Scientist: The starting design is a 79-residue helical minibinder against an Lcl C-terminal domain-containing protein from Alteromonadaceae, possibly just one domain of it.

Target: MRVLCLFCFFISYVATSQTCLPDFDASLTIDEFVDNANGTVTDVSLGLVWMRCSLGQTWENETCTGDASELTWQQALQAAHGYKYAEQLGWRVPNMKELASLTERSCVRPAINEFFFPNTSSDDYWTSTPSVVDPKRAWVIAFFNSSNSLKDKKRFVFTRLVKTAD

Starting binder: DSESEELYARIVELVARLLKAIGDDDEQFAALMEVRDMLDNGESFSSIEELAKFFKDNPEALKIFKELIEVLKKFKASQ

Folding the sequences together gives this model.
Amino acid sequence: MRVLCLFCFFISYVATSQTCLPDFDASLTIDEFVDNANGTVTDVSLGLVWMRCSLGQTWENETCTGDASELTWQQALQAAHGYKYAEQLGWRVPNMKELASLTERSCVRPAINEFFFPNTSSDDYWTSTPSVVDPKRAWVIAFFNSSNSLKDKKRFVFTRLVKTAD
Amino acid sequence: DSESEELYARIVELVARLLKAIGDDDEQFAALMEVRDMLDNGESFSSIEELAKFFKDNPEALKIFKELIEVLKKFKASQ
């Protein structure tokens, strides 16, 4: 009986290996990023500019250093408001479709292309998309396994900012 | 079981078609994702069917959504 429990534990770890969500991959993605050499990358097909680092990390030496901020949903939205990065304004929390596009582009790995997005936490990231049925919850994308789910807006969750390309 | 596999393939097809019909509408996209969350939490199909209201102004998406719910009911019954 204890051997069976250990087997279930191993199955749980294997179940967290990479998957691509076929329903989103077929309709949404082209796997092309342009490095802007300033801590940002451009998704040309979608007209989006992404921060390479999670909010709270520092872009230095071609990578993201330091601890990413864990924020409530309101704190993430407020932190993006008026945020200046790479001499640019217009940064925001991505909506669900936008953030999910990063997982579709990383079907080689469970979550994201780590060459473009180094040191991304294998955890939940906020979207700006609230639940349509529960006002206390908003959508997250988990870069651990490319899943999406609803989380309480008061949870502390990671954030990656995006802007519309100029 | 081949019936369950056919129903699953139909679900995948319907979701792909629905995503194309939704386009960039964030609210309709969120409503589609609520279906999976509600199923995972054991919500009734009568509650899930109420999400149809979010597609009222998108007749193509509404038609596909209603078909998706019917196939999901059959798939659940096959489990």
């Amino acid at each position: 009986m204890r051997v069976l429990c250990l087997f279930c534990f191993f199955i749980s770890y294997v179940a967290t290996s990479q998957t691509c969500l076929p329903d989103f991959d077929a309709s949404l993605t082209i796997d092309e990023f342009v490095d802007n050499a300033n801590g940002t990358v451009t998704d040309v097909s979608l007209g989006l500019v992404w921060m390479r680092c999670s909010l709270g990390q520092t872009w230095e030496n071609e990578t993201c250093t330091g601890d990413a901020s864990e924020l409530t949903w309101q704190q993430a939205l407020q932190a993006a408001h008026g945020y200046k990065y790479a001499e640019q304004l217009g940064w925001r929390v991505p909506n669900m479709k936008e953030l999910a596009s990063l997982t579709e582009r990383s079907c080689v790995r469970p979550a994201i292309n780590e060459f473009f997005f180094p040191n991304t936490s294998s955890d939940d990231y906020w979207t700006s998309t609230p639940s349509v049925v529960d006002p206390k919850r908003a959508w997250v994308i988990a870069f651990f396994n490319s899943s999406n789910s609803l989380k309480d807006k008061k949870r502390f969750v990671f954030t990656r900012l995006v802007k519309t390309a100029d | 079981d081949s019936e369950s596999e056919e129903l699953y393939a139909r679900i995948v097809e319907l979701v792909a078609r629905l995503l194309k019909a939704i386009g960039d509408d964030d609210e309709q996209f969120a409503a589609l994702m609520e279906v999976r969350d509600m199923l995972d939490n054991g919500e009734s199909f009568s509650s899930i069917e109420e999400l149809a209201k979010f597609f009222k102004d998108n007749p193509e998406a509404l038609k596909i959504f209603k078909e998706l719910i019917e196939v999901l009911k059959k798939f659940k019954a096959s489990q």

How does it sit?

Colleague: Mostly on its second helix. There, binder Phe29 and Met33 lie against target Met96, and Met33 also meets Trp139. Binder Asp26, Glu34 and Arg36 hydrogen-bond to target Thr129, Ser131 and Asn148, respectively. Binder Asp24, in the preceding loop, forms a salt bridge with target Lys97. Every structure and effect here comes from comparing computed interfaces, not from measurement.

Scientist: Each trial mutates the best binder so far, the parent sequence. Phe54, in helix 3, rests on target Val132. Does p.Phe54Leu help or hurt?

Colleague: It's predicted to hurt, so the parent stays. The variant has no reliable placement on the target. Leucine is still hydrophobic, so perhaps its shape suits this spot less well.

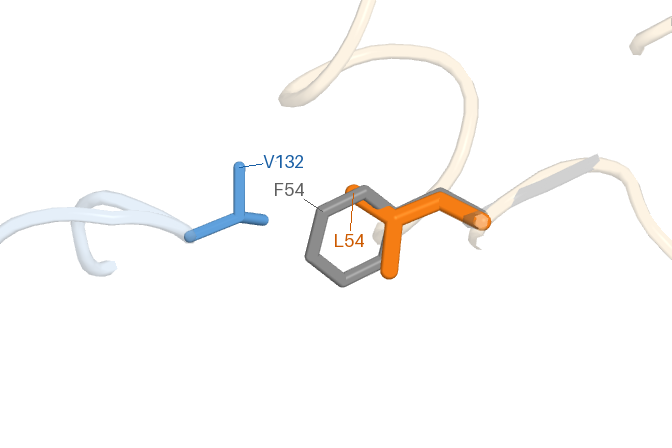
The p.Phe54Leu variant laid onto the parent's pose near target Val132, with the old side chain gray, the new one orange and target residues blue. Dashes in these pictures mark polar contacts in a single prediction; the text goes by what most predictions agree on, which may be fewer bonds.

Scientist: Met33 packs against target Met96 and Trp139, while Glu34 bonds to target Ser131 and leans on Val132 and Trp139. Might p.Met33Ile + p.Glu34Ile be expected to bind more poorly?

Colleague: Yes, much poorer binding is expected, and the pose becomes uncertain. Isoleucine branches close to the backbone, lacks methionine's reach and cannot make glutamate's hydrogen bond. Either mutation could be responsible.

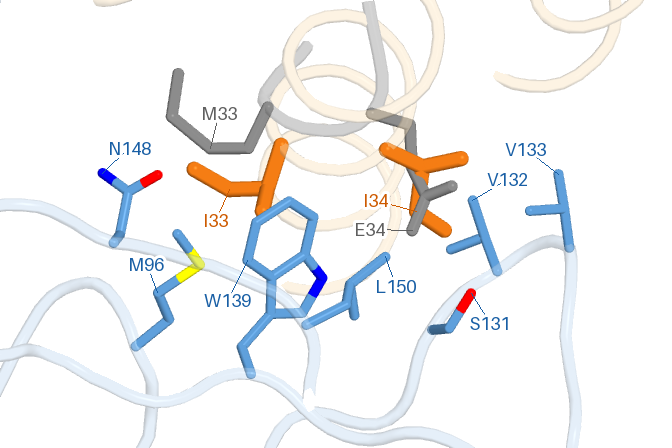
The p.Met33Ile + p.Glu34Ile variant laid onto the parent's pose, by target Met96, Ser131, Val132 and Trp139.

Scientist: Val15, in helix 1, has no consistent contact with the target. What's p.Val15Arg likely to do to binding?

Colleague: Likely diminish it. No dependable pose emerges. Lost contacts can't explain that, though a long, charged side chain may be hard to accommodate here.

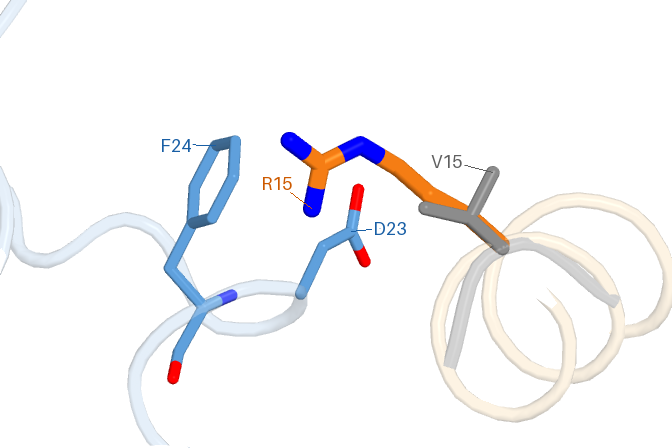
The p.Val15Arg variant laid onto the parent's pose, near target Asp23 and Phe24.

Scientist: If p.Val15Ala, at that same position, were the only difference from the parent, would binding remain the same?

Colleague: Yes, it's predicted to remain about the same, and the parent keeps Val15. The binder shifts, bringing Ala15 against target Phe10. The position seems to tolerate a smaller side chain, but a new contact needn't bring a gain.

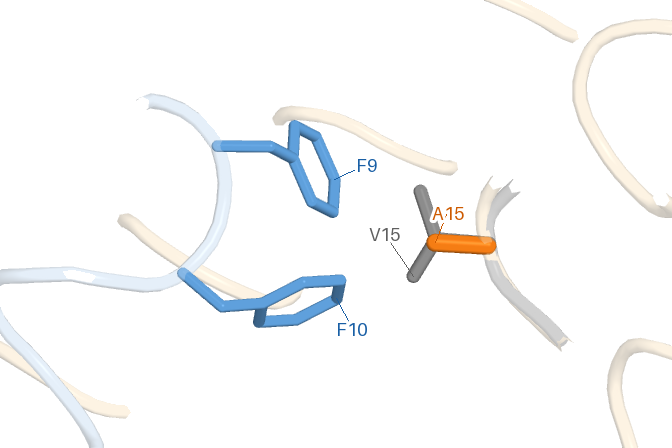
The p.Val15Ala site near target Phe9 and Phe10, with the parent laid onto the new pose.

Scientist: In helix 2, Ala31 only grazes target Val132, and Glu34 has its bond to target Ser131 and its packing. What's the binding verdict on p.Ala31Asn + p.Glu34Ala?

Colleague: Unfavorable: much weaker predicted binding, with no trustworthy pose. Alanine cannot make Glu34's side-chain bond, and asparagine favors helices less than alanine does. Both could contribute.

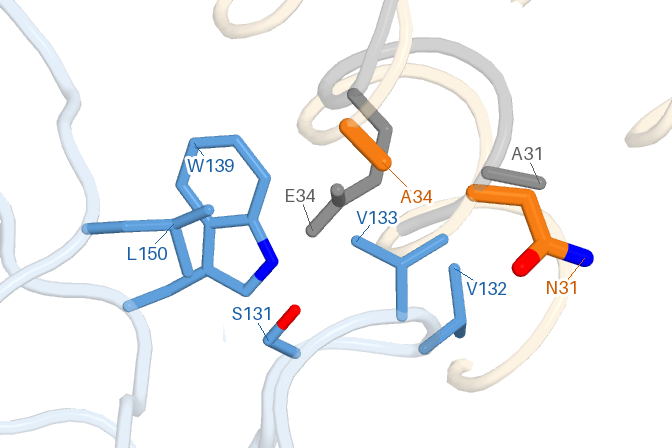
The p.Ala31Asn + p.Glu34Ala variant laid onto the parent's pose, beside target Ser131, Val132 and Trp139.

Scientist: Glu27, also in helix 2, brushes target Val132 as lightly as Ala31 does. Does p.Glu27Ser + p.Ala31Arg help or hurt?

Colleague: It's predicted to hurt badly, leaving the placement unresolved. Such faint contacts don't explain it. Arginine may crowd the target's loop, or serine may loosen the helix, but this trial can't separate them.

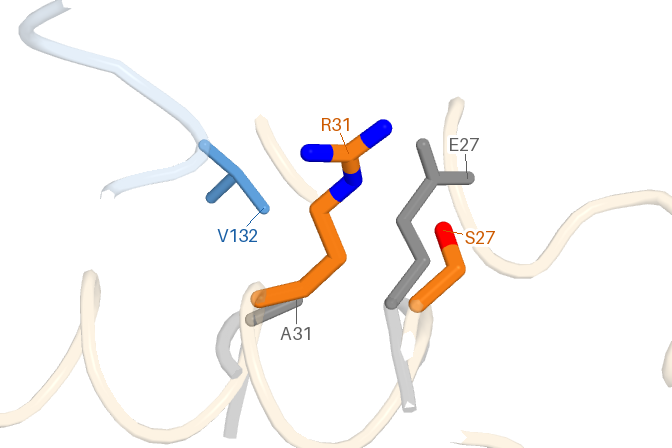
The p.Glu27Ser + p.Ala31Arg variant laid onto the parent's pose, near target Val132.

Scientist: Asp37, in helix 2, forms a salt bridge with target Arg137 and touches Leu150. Phe54 still sits on target Val132. Might p.Asp37Glu + p.Phe54Ile be expected to bind more poorly?

Colleague: No; it should bind better, according to the prediction, and both mutations enter the parent sequence. Glu37 packs against target Trp139 and the salt bridge is gone. Ile54 keeps the contact with target Val132, and binder Glu34 now reaches target Val133 too. Glutamate's extra methylene may improve packing, or isoleucine may fit the valine more snugly. Neither earns the credit alone.

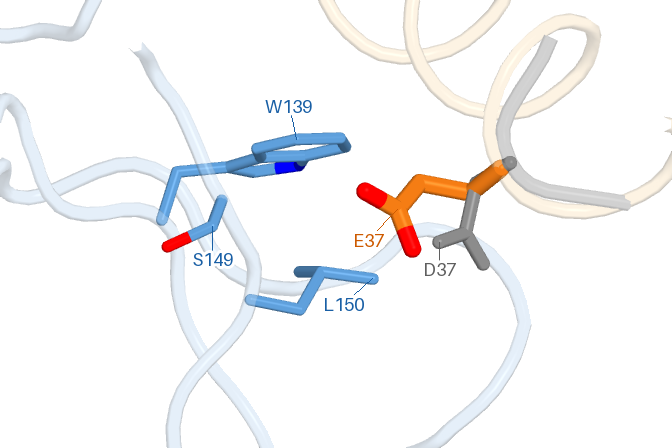
The p.Asp37Glu site by target Trp139, Ser149 and Leu150, with the previous parent laid onto the new pose.

Scientist: With Glu37 now against target Trp139, what's p.Glu37Gln likely to do to binding?

Colleague: Likely diminish it, so glutamate stays. Gln37 still meets target Trp139, and binder Phe29 and Arg36 even add contacts with target Lys97 and Ile11, respectively. The contacts don't account for the loss. Since the two side chains are similar in size, the negative charge may matter.

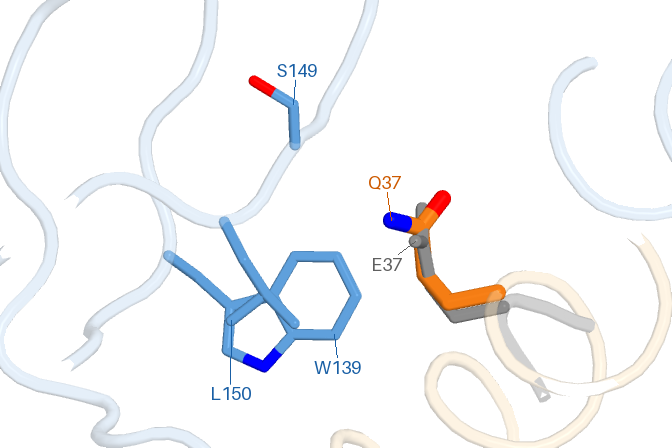
The p.Glu37Gln site with target Trp139, Ser149 and Leu150.

Scientist: In helix 2, Leu32 has no steady partner on the target, and Leu39 just skims target Leu6. If p.Leu32Val + p.Leu39Met were the only difference from the parent, would binding remain the same?

Colleague: No, it's predicted to fall sharply, and the binder finds no convincing position. These leucines may support the binder's own packing, and valine is both smaller and less suited to a helix, but that is inference.

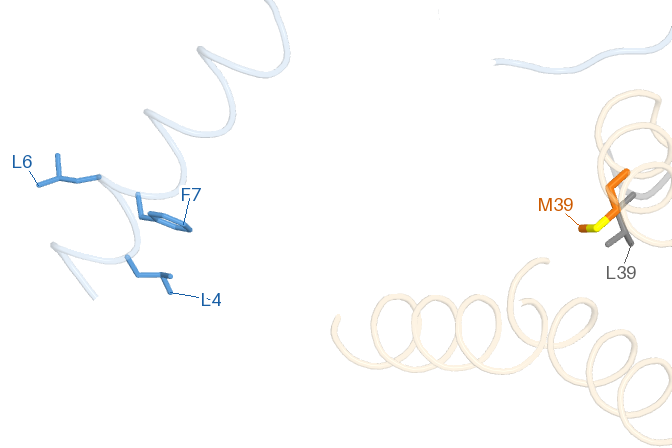
The p.Leu39Met site near target Leu4, Leu6 and Phe7.

Scientist: Neither Asp40, in helix 2, nor Leu68, in helix 4, touches the target consistently. What's the binding verdict on p.Asp40Asn + p.Leu68Tyr?

Colleague: Unfavorable: far weaker binding is expected, with the pose in doubt. The interface offers no explanation. A bulky tyrosine might disturb the helical bundle, or the lost charge might count.

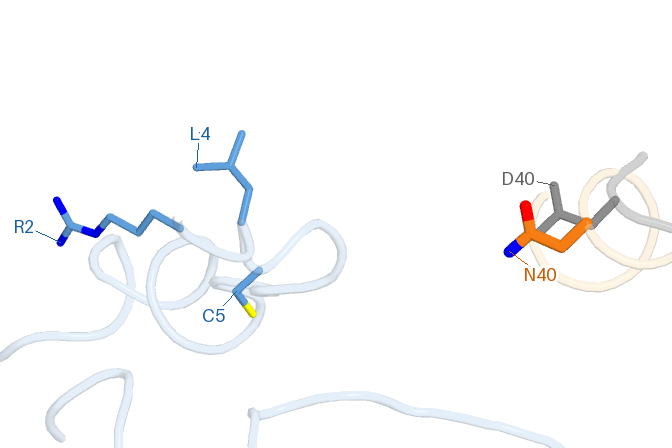
The p.Asp40Asn site near target Arg2, Leu4 and Cys5.

Scientist: Phe29 lies against target Met96. Does p.Phe29Tyr help or hurt?

Colleague: It's predicted to help, and Tyr29 is carried forward. The ring stays on target Met96 and also packs against Lys97. Tyrosine plausibly suits this border between a hydrophobic and a charged residue, keeping the aromatic surface while adding a polar tip. No hydrogen bond from that hydroxyl is evident, though.

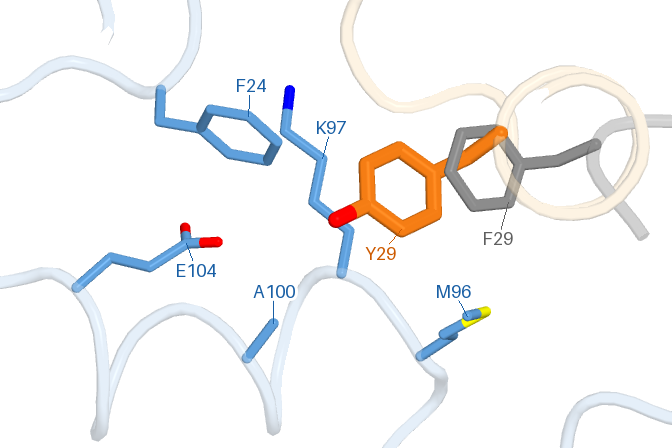
The p.Phe29Tyr site with target Met96, Lys97 and Ala100.

Scientist: Glu34 now bonds to target Ser131 and the backbone of Val132, and packs against Val132 and Val133. Lys76, in helix 4, scarcely reaches target Val3. Might p.Glu34Lys + p.Lys76Ala be expected to bind more poorly?

Colleague: Yes, far poorer binding is expected, without a settled pose. Lysine reverses the charge and cannot accept hydrogen bonds as glutamate does. That makes position 34 the likelier cause, although the mutation isn't isolated.

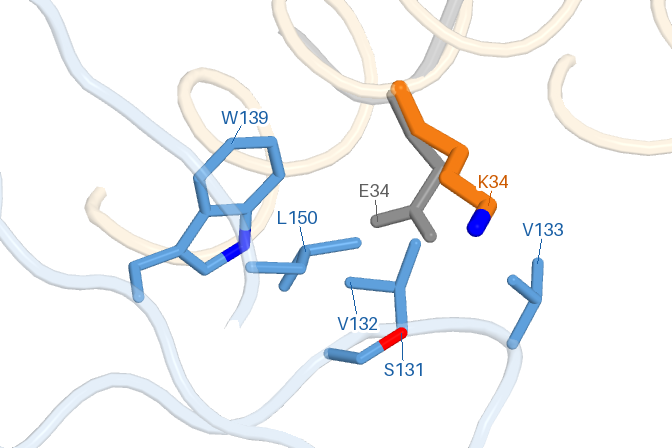
The p.Glu34Lys variant laid onto the parent's pose, beside target Ser131, Val132 and Val133.

Scientist: Leu51, in helix 3, makes only glancing contact with target Val132 and Val133. What's p.Leu51Lys likely to do to binding?

Colleague: Likely diminish it greatly, and no clear docking survives. Burying a charge is costly, so lysine may be unwelcome beside two valines or among the binder's own hydrophobic side chains.

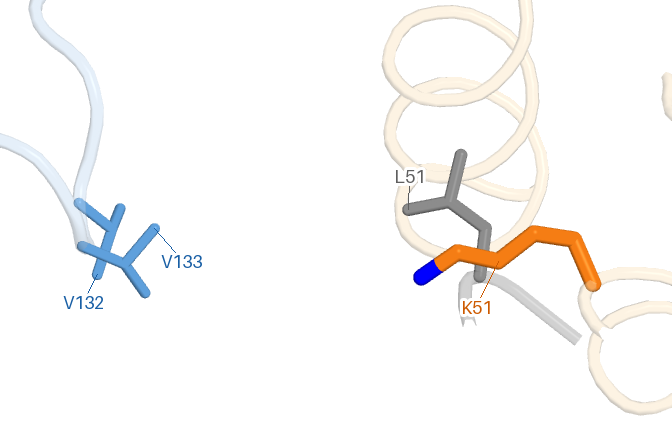
The p.Leu51Lys site near target Val132 and Val133.

Scientist: Ala16, in helix 1, has no lasting contact with the target. If p.Ala16Ser were the only difference from the parent, would binding remain the same?

Colleague: Yes, roughly the same in the prediction, so the parent is unchanged. The pose moves, but Ser16 finds no regular partner either. An added hydroxyl seems to matter little here.

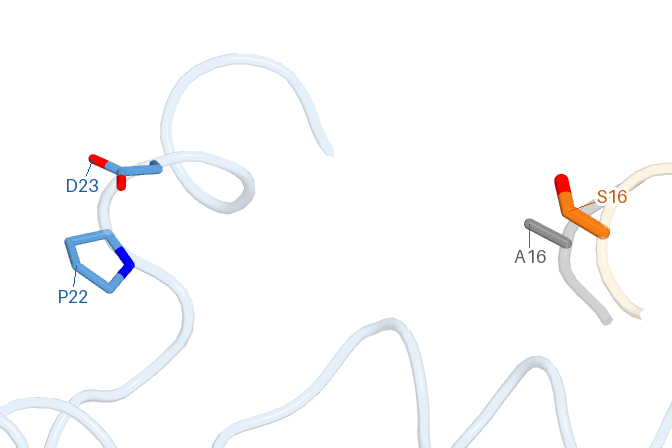
The p.Ala16Ser site near target Pro22 and Asp23.

Scientist: Met33 still spans target Met96 and Trp139. What's the binding verdict on p.Met33Phe?

Colleague: Favorable: much stronger predicted binding, and Phe33 joins the parent sequence. It keeps both contacts and adds target Asn148. A broad, rigid ring probably fills the space between the methionine and tryptophan better than a flexible chain. As a lone mutation, it gets the credit.

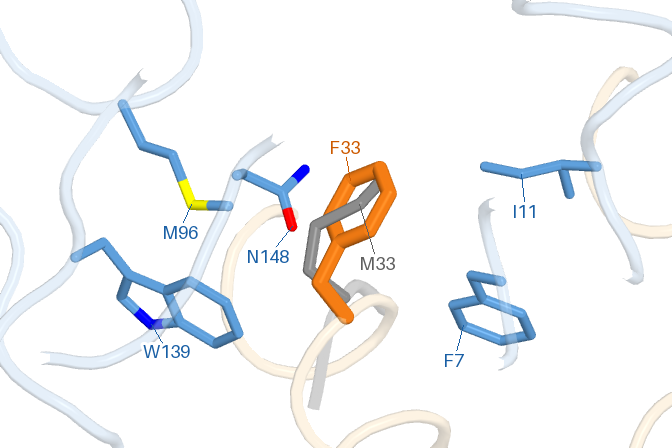
The p.Met33Phe site among target Met96, Trp139 and Asn148.

Scientist: Its neighbor Leu32 still has no steady target contact. Does p.Leu32Ile help or hurt?

Colleague: Neither, by prediction, and leucine stays. Ile32 likewise makes no consistent contact. Keeping the size and hydrophobic character may be enough here, though that doesn't prove valine caused the earlier loss.

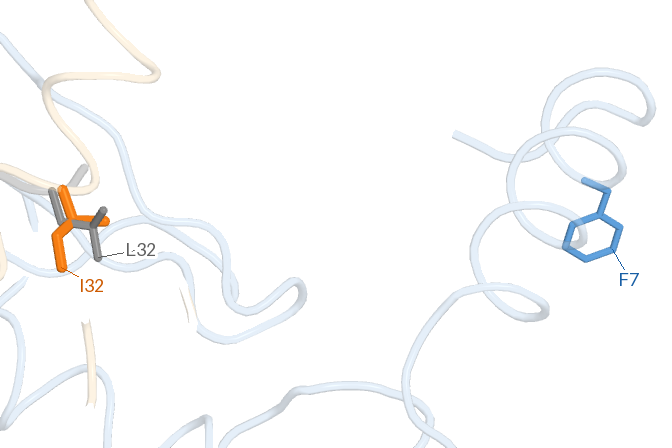
The p.Leu32Ile site near target Phe7.

Scientist: Tyr29 packs against target Met96 and Lys97. Arg36 rests on target Phe7 and hydrogen-bonds to both the side chain and backbone of Asn148. Might p.Tyr29Glu + p.Arg36Glu be expected to bind more poorly?

Colleague: Yes, much poorer binding is expected, and the arrangement becomes unreliable. The pair removes an aromatic ring and a hydrogen-bond donor, and adds two negative charges to an already acidic helix. Any of that could contribute.

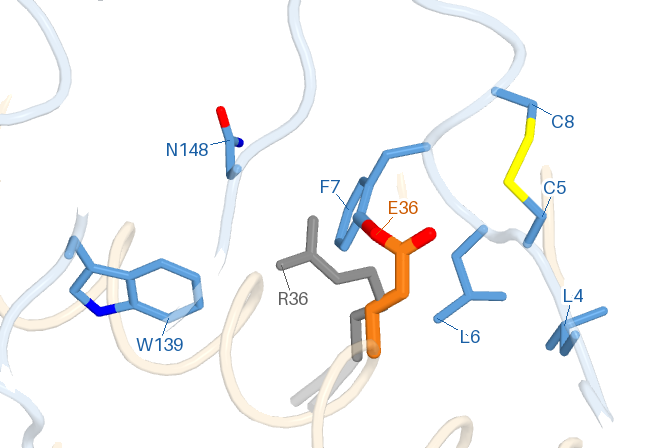
The p.Arg36Glu site near target Phe7, Trp139 and Asn148.

Scientist: Glu27 still only brushes target Val132. What's p.Glu27Lys likely to do to binding?

Colleague: Likely nothing, so the parent stands. Lys27 makes the same marginal contact. This position appears to accept either charge, which hints that the earlier loss with p.Glu27Ser + p.Ala31Arg wasn't about removing glutamate's charge.

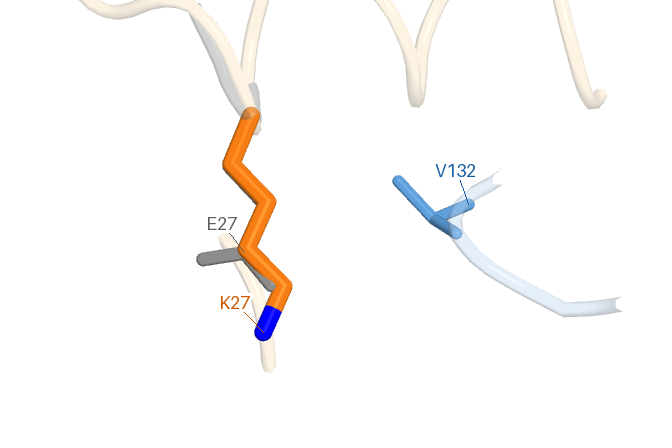
The p.Glu27Lys site near target Val132.

Scientist: Which design comes out best overall?

Colleague: The one carrying p.Phe29Tyr + p.Met33Phe + p.Asp37Glu + p.Phe54Ile. It has a confidently modelled interface and is predicted to bind far better than the start.

Final binder: DSESEELYARIVELVARLLKAIGDDDEQYAALFEVREMLDNGESFSSIEELAKIFKDNPEALKIFKELIEVLKKFKASQ

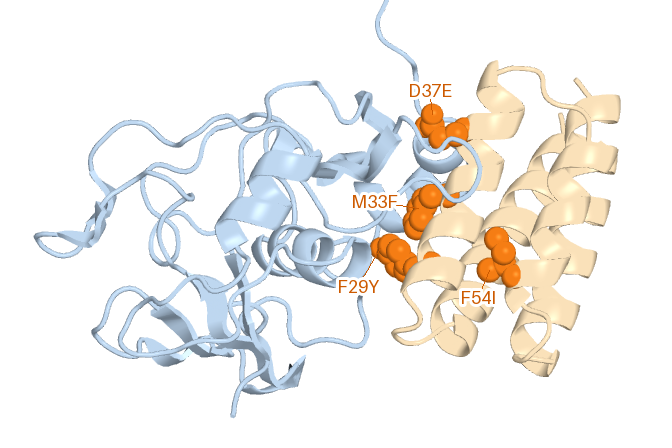
The whole final complex, with the target pale blue, the binder pale orange and side chains that differ from the start as orange spheres.

Scientist: So what does this target want from a binder?

Colleague: The predictions favor a helix presenting aromatic rings to the target's Met96 and Trp139 patch: phenylalanine at binder position 33 above all, and tyrosine at 29, reaching target Lys97. They prefer glutamate to glutamine at 37, against target Trp139 and Leu150, with isoleucine at 54 on target Val132, although those two arrived together.

Around that center, they favor keeping Glu34 bonded to the target's Ser131 and Val132, and Arg36 to target Asn148, though both were only replaced in double mutants. Binder Gly23 and Asp24 hold target Lys97, and binder Asp26 meets target Asn95 and Thr129. Binder Tyr8, Val12, Leu39 and Leu72 cover the target's hydrophobic N-terminal helix. Apart from Leu39, changed in one pair, those supporting positions are untested.

Binder positions 16 and 27 tolerate the single mutations tried, as 32 does isoleucine. The predictions argue against arginine at 15, lysine at 51 and leucine at 54, and against assuming that a residue with little target contact is free to change.